# Nanobody variants against a bacterial KTSC domain-containing protein

Target, a KTSC domain-containing protein: MRFEDVYFSKEDRYSIGLETDSGRYYISIPVSNGLVDYEEYYAIDTEQYKLFLGNKSAAIPFVEACRRHEHDDLLIQKPGTNRGTPV

Starting nanobody (both chains numbered sequentially): EVQLLESGGGEVQPGGSLRLSCAASGFTFSSYDMSWYRQAPGKQREWVSVIFYDGLTFYAESVKGRFTISRDNAKNTLYLQMSSLRAEDTAVYYCAKLGDESVPNPRLYWGQGTLVTVKP

Modelled complex:
Amino acid sequence: MRFEDVYFSKEDRYSIGLETDSGRYYISIPVSNGLVDYEEYYAIDTEQYKLFLGNKSAAIPFVEACRRHEHDDLLIQKPGTNRGTPV
Amino acid sequence: EVQLLESGGGEVQPGGSLRLSCAASGFTFSSYDMSWYRQAPGKQREWVSVIFYDGLTFYAESVKGRFTISRDNAKNTLYLQMSSLRAEDTAVYYCAKLGDESVPNPRLYWGQGTLVTVKP
Repeated sequence: MRFEDVYFSKEDRYSIGLETDSGRYYISIPVSNGLVDYEEYYAIDTEQYKLFLGNKSAAIPFVEACRRHEHDDLLIQKPGTNRGTPV
Repeated sequence: EVQLLESGGGEVQPGGSLRLSCAASGFTFSSYDMSWYRQAPGKQREWVSVIFYDGLTFYAESVKGRFTISRDNAKNTLYLQMSSLRAEDTAVYYCAKLGDESVPNPRLYWGQGTLVTVKP
């Protein structure tokens, strides 16, 4: 898998991009478990990708839902036993 | 079979212009989002621009205002108009067909690339 960001929001701490081996669009958020920092990648469809690239504030409710674990079914990489928390 | 063939690369002076083309076949061109990527020698591939099926466009910050992506659905052709070229734009440029996320295992398809060299 190769995750390639096309947009990064420093203020709201998320990225939008494309996983280039499969062609999957994503939003990612940084997480930490105290040992390592890493990204959680959530699959989004073409209409979400287009909407979020054109209107960054439209992404915020989705990003916050990801932080609440409300989109775990969209995770491209399943979390391990020591899952981090959003940072 | 999906086929993508890039052309229009070459040598150009700094500040110059080039127009890249990508001839597409083997799929319904007008139904898919298309993108340009580039890879400089010894560097990772990077995204340049995307044009959606409905014509909406986005650009990497490094090329905004200098590059224009466009498509001609009647000719099944993707374009990249490059202007104000700089040495850091030297790379192999790749056309990409983006996948359909509504199907299992969507796939990117890549062309073979066309070389752009910006000489001092």

All structures and binding effects here are computed by a model, not measured.

## The CDR2 and CDR3 loops

Problem 1. With the starting nanobody as the baseline, what does F58Y in CDR2 do?

Solution. It is predicted to be very harmful. F58 rests against L53 and G54 in a target helix, and with tyrosine the model finds no reliable binding arrangement. The spot may have no room or partner for an added hydroxyl.

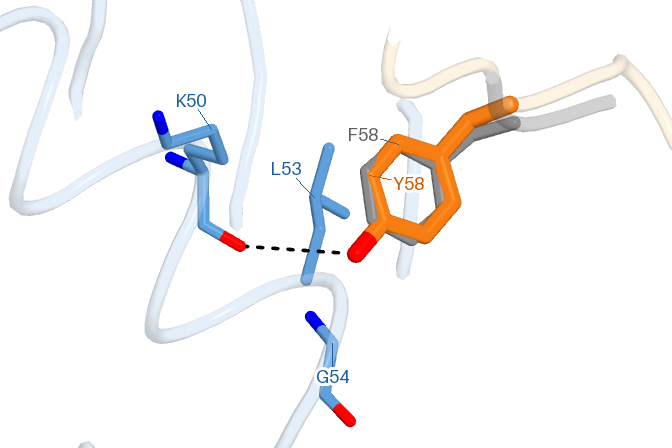
F58Y near target K50, L53 and G54, with the old side chain gray, the new one orange and target residues blue. Throughout, dashed lines are the polar contacts of just the one model drawn; some don't hold up in repeat predictions, and the text doesn't count them.

Problem 2. How does F58E fare at the same position?

Solution. This variant ranks far worse, and its placement is uncertain. Glutamate replaces the ring covering target L53 and G54 with a charge, probably a poor match for that nonpolar patch.

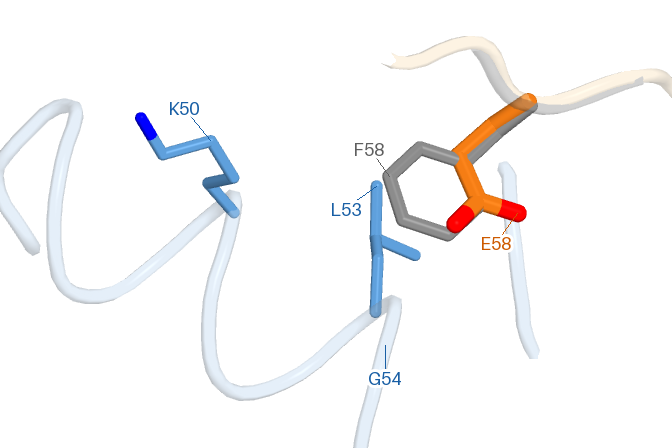
F58E laid onto the baseline pose, with target K50, L53 and G54.

Problem 3. What is the effect of R107P in CDR3?

Solution. The mutation is predicted to be deleterious. R107 forms a backbone-to-backbone hydrogen bond with target S22, whereas the variant cannot be placed reliably. Proline restricts the main chain and may distort this stretch of the loop.

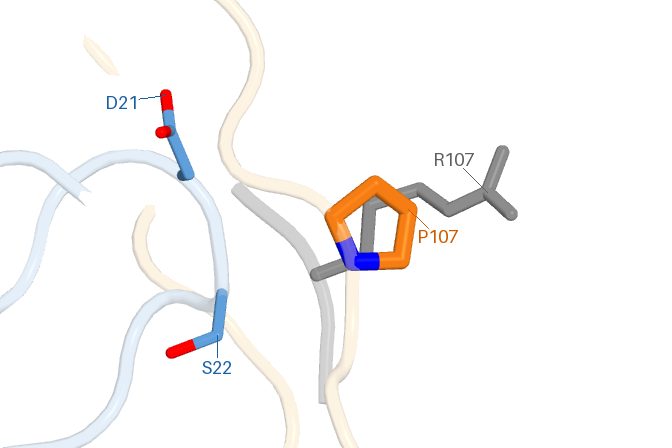
R107P beside target D21 and S22.

Problem 4. How does the complex respond to F52N in CDR2?

Solution. F52N is predicted to destabilize it greatly. F52 lies against Y49 and K50 of the target helix. Small, polar asparagine probably cannot replace that broad contact, and no convincing complex emerges.

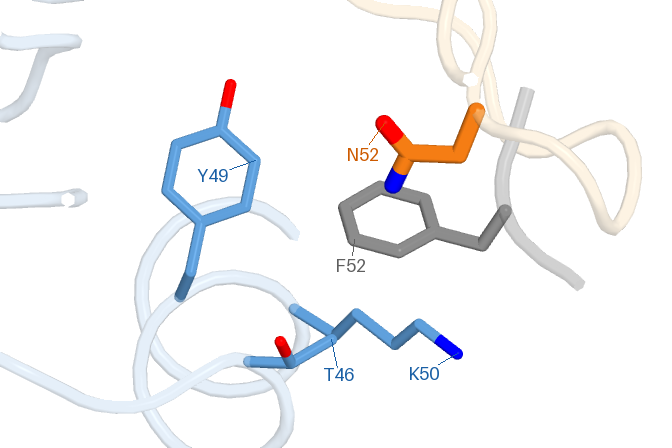
F52N with target T46, Y49 and K50.

Problem 5. Where does L98M in CDR3 rank?

Solution. It ranks worse than the baseline. L98 only grazes target L18 and Y25, and the variant's geometry is unresolved, so the contacts do not explain the loss.

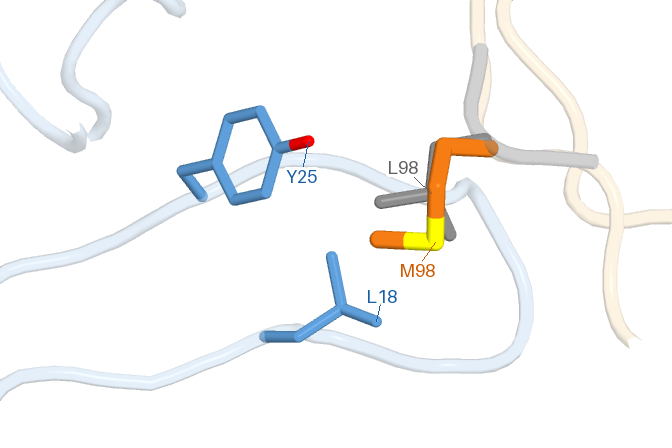
L98M near target L18 and Y25.

Problem 6. What happens with F58W in CDR2?

Solution. It is predicted to be strongly deleterious, leaving no dependable binding mode. The larger ring may not fit against target L53 and G54. Together with F58Y, this suggests that the site selects for shape as well as aromatic character.

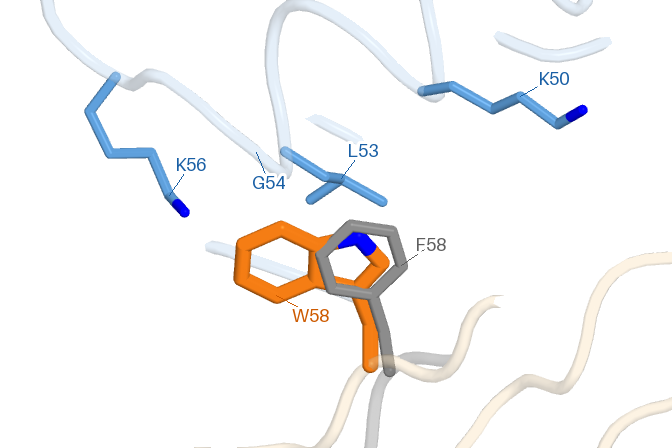
F58W with target K50, L53, G54 and K56.

## Around target S22, Y25 and the nearby helix

Problem 7. What does P106Y in CDR3 do?

Solution. The mutation is predicted to be harmful. P106 just brushes target S22 and G23, and the tyrosine variant has no trustworthy placement. With so little direct contact, proline may matter through the shape it gives the loop.

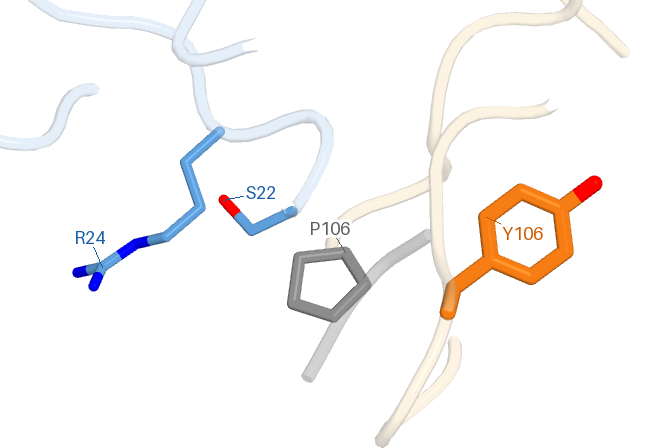
P106Y near target S22 and R24.

Problem 8. How does D33W in CDR1 compare with the baseline?

Solution. It ranks far worse. D33 hydrogen-bonds to target Y25, but with tryptophan the model cannot settle on a complex. The bulky ring plausibly crowds this site.

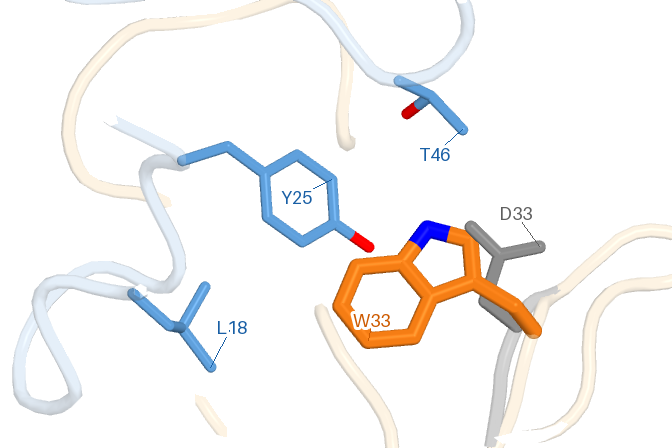
D33W laid onto the baseline pose, with target L18, Y25 and T46.

Problem 9. What follows from E101T in CDR3?

Solution. It is predicted to be neutral and is not kept. E101 has a glancing contact with target R24, while threonine sits against target Y25. A new contact need not bring a net gain.

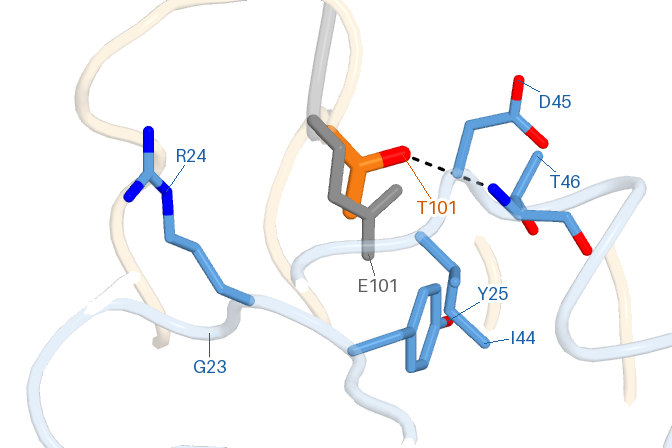
E101T among target G23, R24, Y25, I44, D45 and T46.

Problem 10. How does P106N in CDR3 fare?

Solution. This variant ranks worse. Proline's light contact with target S22 and G23 gives way to an uncertain arrangement. Since two quite different replacements both lose ground, proline's rigidity may be what counts.

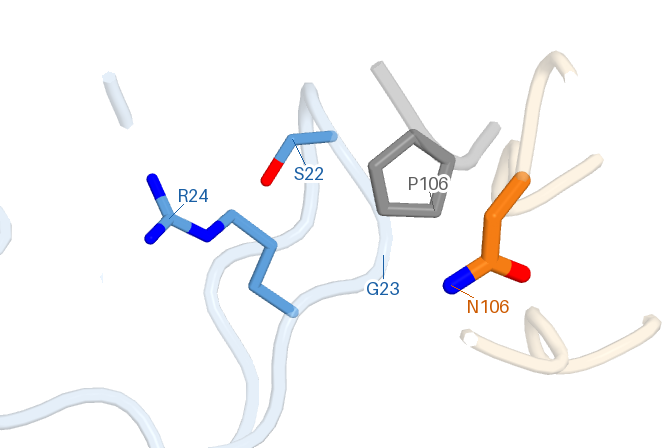
P106N beside target S22, G23 and R24.

Problem 11. What is expected of F52Q in CDR2?

Solution. It is predicted to be very harmful, with no well-defined complex. Glutamine reaches farther than asparagine, but its polar amide seems no substitute for a ring against target Y49 and K50.

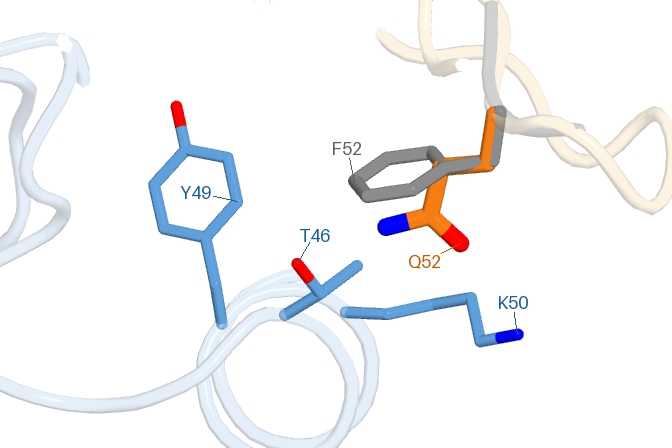
F52Q laid onto the baseline pose, with target T46, Y49 and K50.

Problem 12. What does D33P in CDR1 do?

Solution. D33P is predicted to stabilize the complex greatly, and this variant becomes the baseline. The hydrogen bond to target Y25 disappears, and proline only skims target Y25 and T46. Elsewhere, binder E101 now lies against target D45. Removing a charge that is costly to bury, or stiffening CDR1, may let the loops seat better.

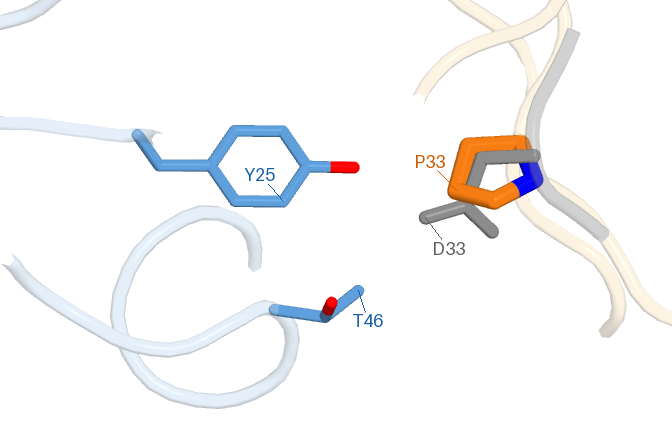
D33P near target Y25 and T46.

Problem 13. From this baseline, where does P33K rank?

Solution. It ranks far worse, so proline stays. The faint contacts with target Y25 and T46 give way to an unreliable placement. Lysine, tryptophan and aspartate all trail proline, suggesting that the site prefers something compact and uncharged.

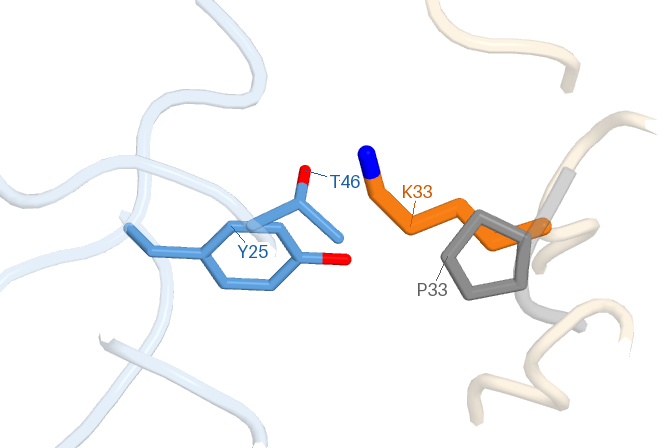
P33K near target Y25 and T46.

## CDR3 and the target's strands and loop

Problem 14. What is the effect of R107G in CDR3?

Solution. It is predicted to be harmless but offers no gain, so R107 stays. In this baseline, arginine only grazes target D21, S22 and G23, and glycine restores the backbone hydrogen bond with S22. The side chain appears dispensable, consistent with a backbone problem in R107P.

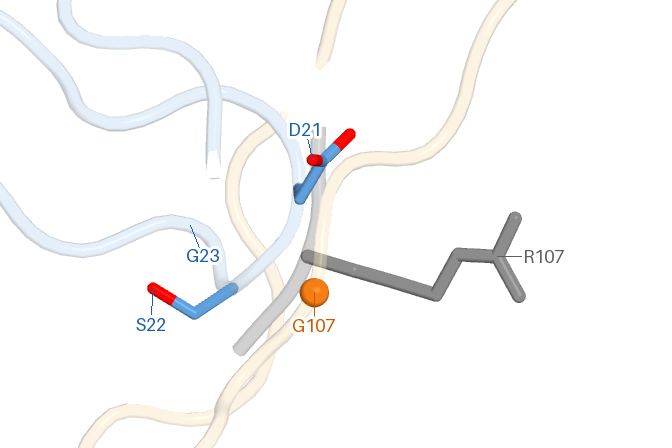
R107G beside target D21, S22 and G23.

Problem 15. How does L108V in CDR3 fare?

Solution. It is predicted to be beneficial and joins the baseline. Both leucine and valine press against target L18 and T20, so the contacts alone do not explain the gain. The shorter, beta-branched valine may fit with less strain.

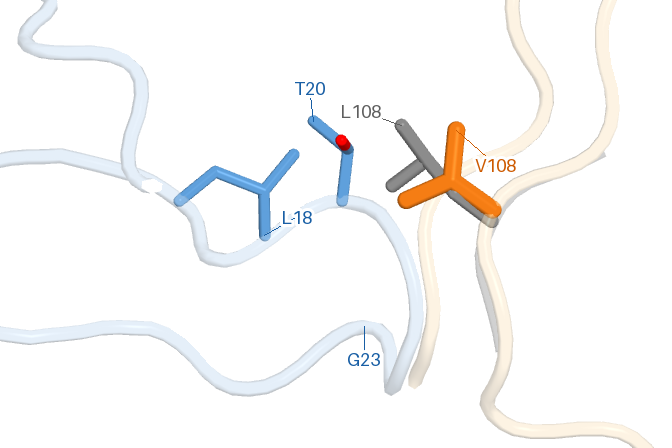
L108V with target L18, T20 and G23.

Problem 16. What happens with G99P in CDR3?

Solution. The mutation is predicted to be helpful and is carried forward. Proline keeps glycine's backbone hydrogen bond to target Y25 and adds packing against target L18, G23 and Y25. Elsewhere, binder R45 gains a hydrogen bond to target T20, while binder F52 loses contact with target T46. The proline ring probably fills spare space and steadies the loop.

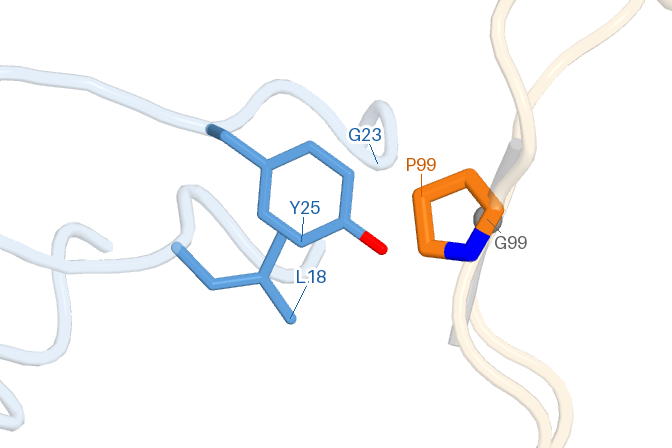
G99P with target L18, G23 and Y25.

## CDR2 and the target helix

Problem 17. Where does Y53H in CDR2 rank?

Solution. It ranks about level with the baseline, which keeps tyrosine. Y53 leans on target T46 and hydrogen-bonds to target E47, whereas histidine merely brushes target K50. Those tyrosine contacts apparently add little overall.

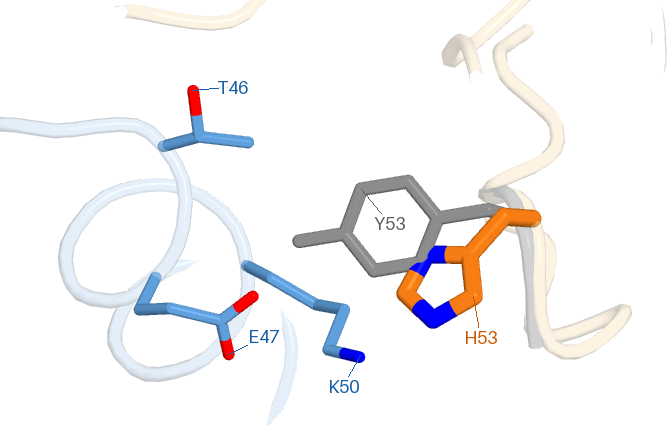
Y53H near target T46, E47 and K50.

Problem 18. What does F52S in CDR2 do?

Solution. It is predicted to destabilize the complex severely and is dropped. F52 now covers target Y49, K50 and L53, and the serine variant cannot be positioned with confidence. As with asparagine and glutamine, the likely cause is lost nonpolar surface.

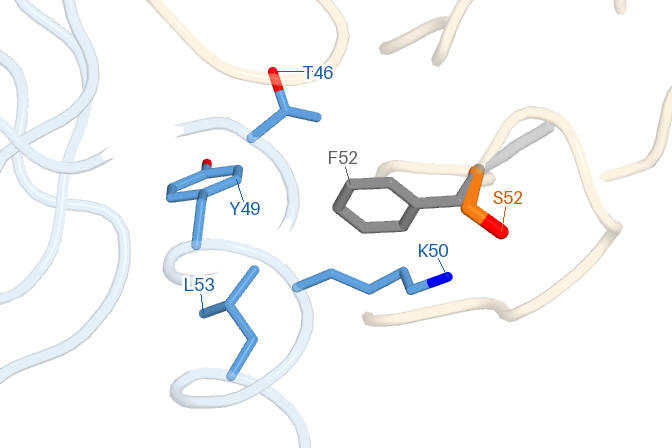
F52S laid onto the baseline pose, with target T46, Y49, K50 and L53.

## The whole interface

The best design carries D33P/G99P/L108V. It ranks far better than the start, and its interface is predicted with confidence.

Its sequence: EVQLLESGGGEVQPGGSLRLSCAASGFTFSSYPMSWYRQAPGKQREWVSVIFYDGLTFYAESVKGRFTISRDNAKNTLYLQMSSLRAEDTAVYYCAKLPDESVPNPRVYWGQGTLVTVKP

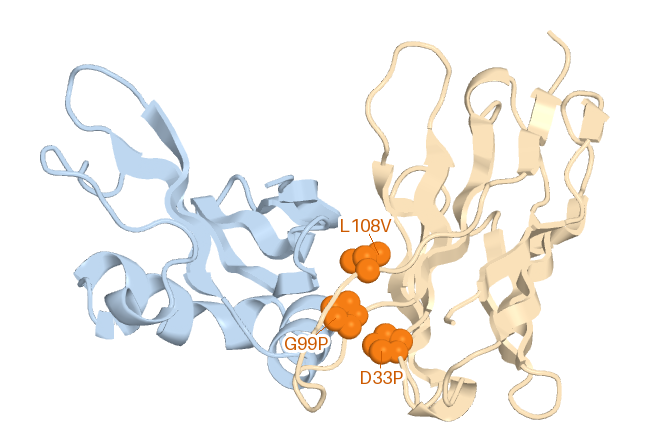
The final complex, with the target pale blue, the binder pale orange and the side chains from D33P/G99P/L108V as orange spheres.

On the target helix, the predictions favor phenylalanine at binder positions 52 and 58, covering target Y49, K50, L53 and G54. Around target L18, T20 and Y25, they favor compact nonpolar side chains: binder P33, P99 and V108, with L98 retained. Binder P106 is also preferred, perhaps for loop shape.

Other modelled contacts remain untested by mutation. Binder D54 and R45 form salt bridges with target K50 and E4, respectively, and framework W47 and W110 rest on target V6 and T20. Y53H, E101T and R107G are each tolerated in the binder.

The predictions argue against polar side chains at binder position 52, even close aromatic relatives at 58, bulk or charge at 33, methionine at 98 and proline at 107. Overall, they favor closely fitting nonpolar surfaces on the target's helix and strands.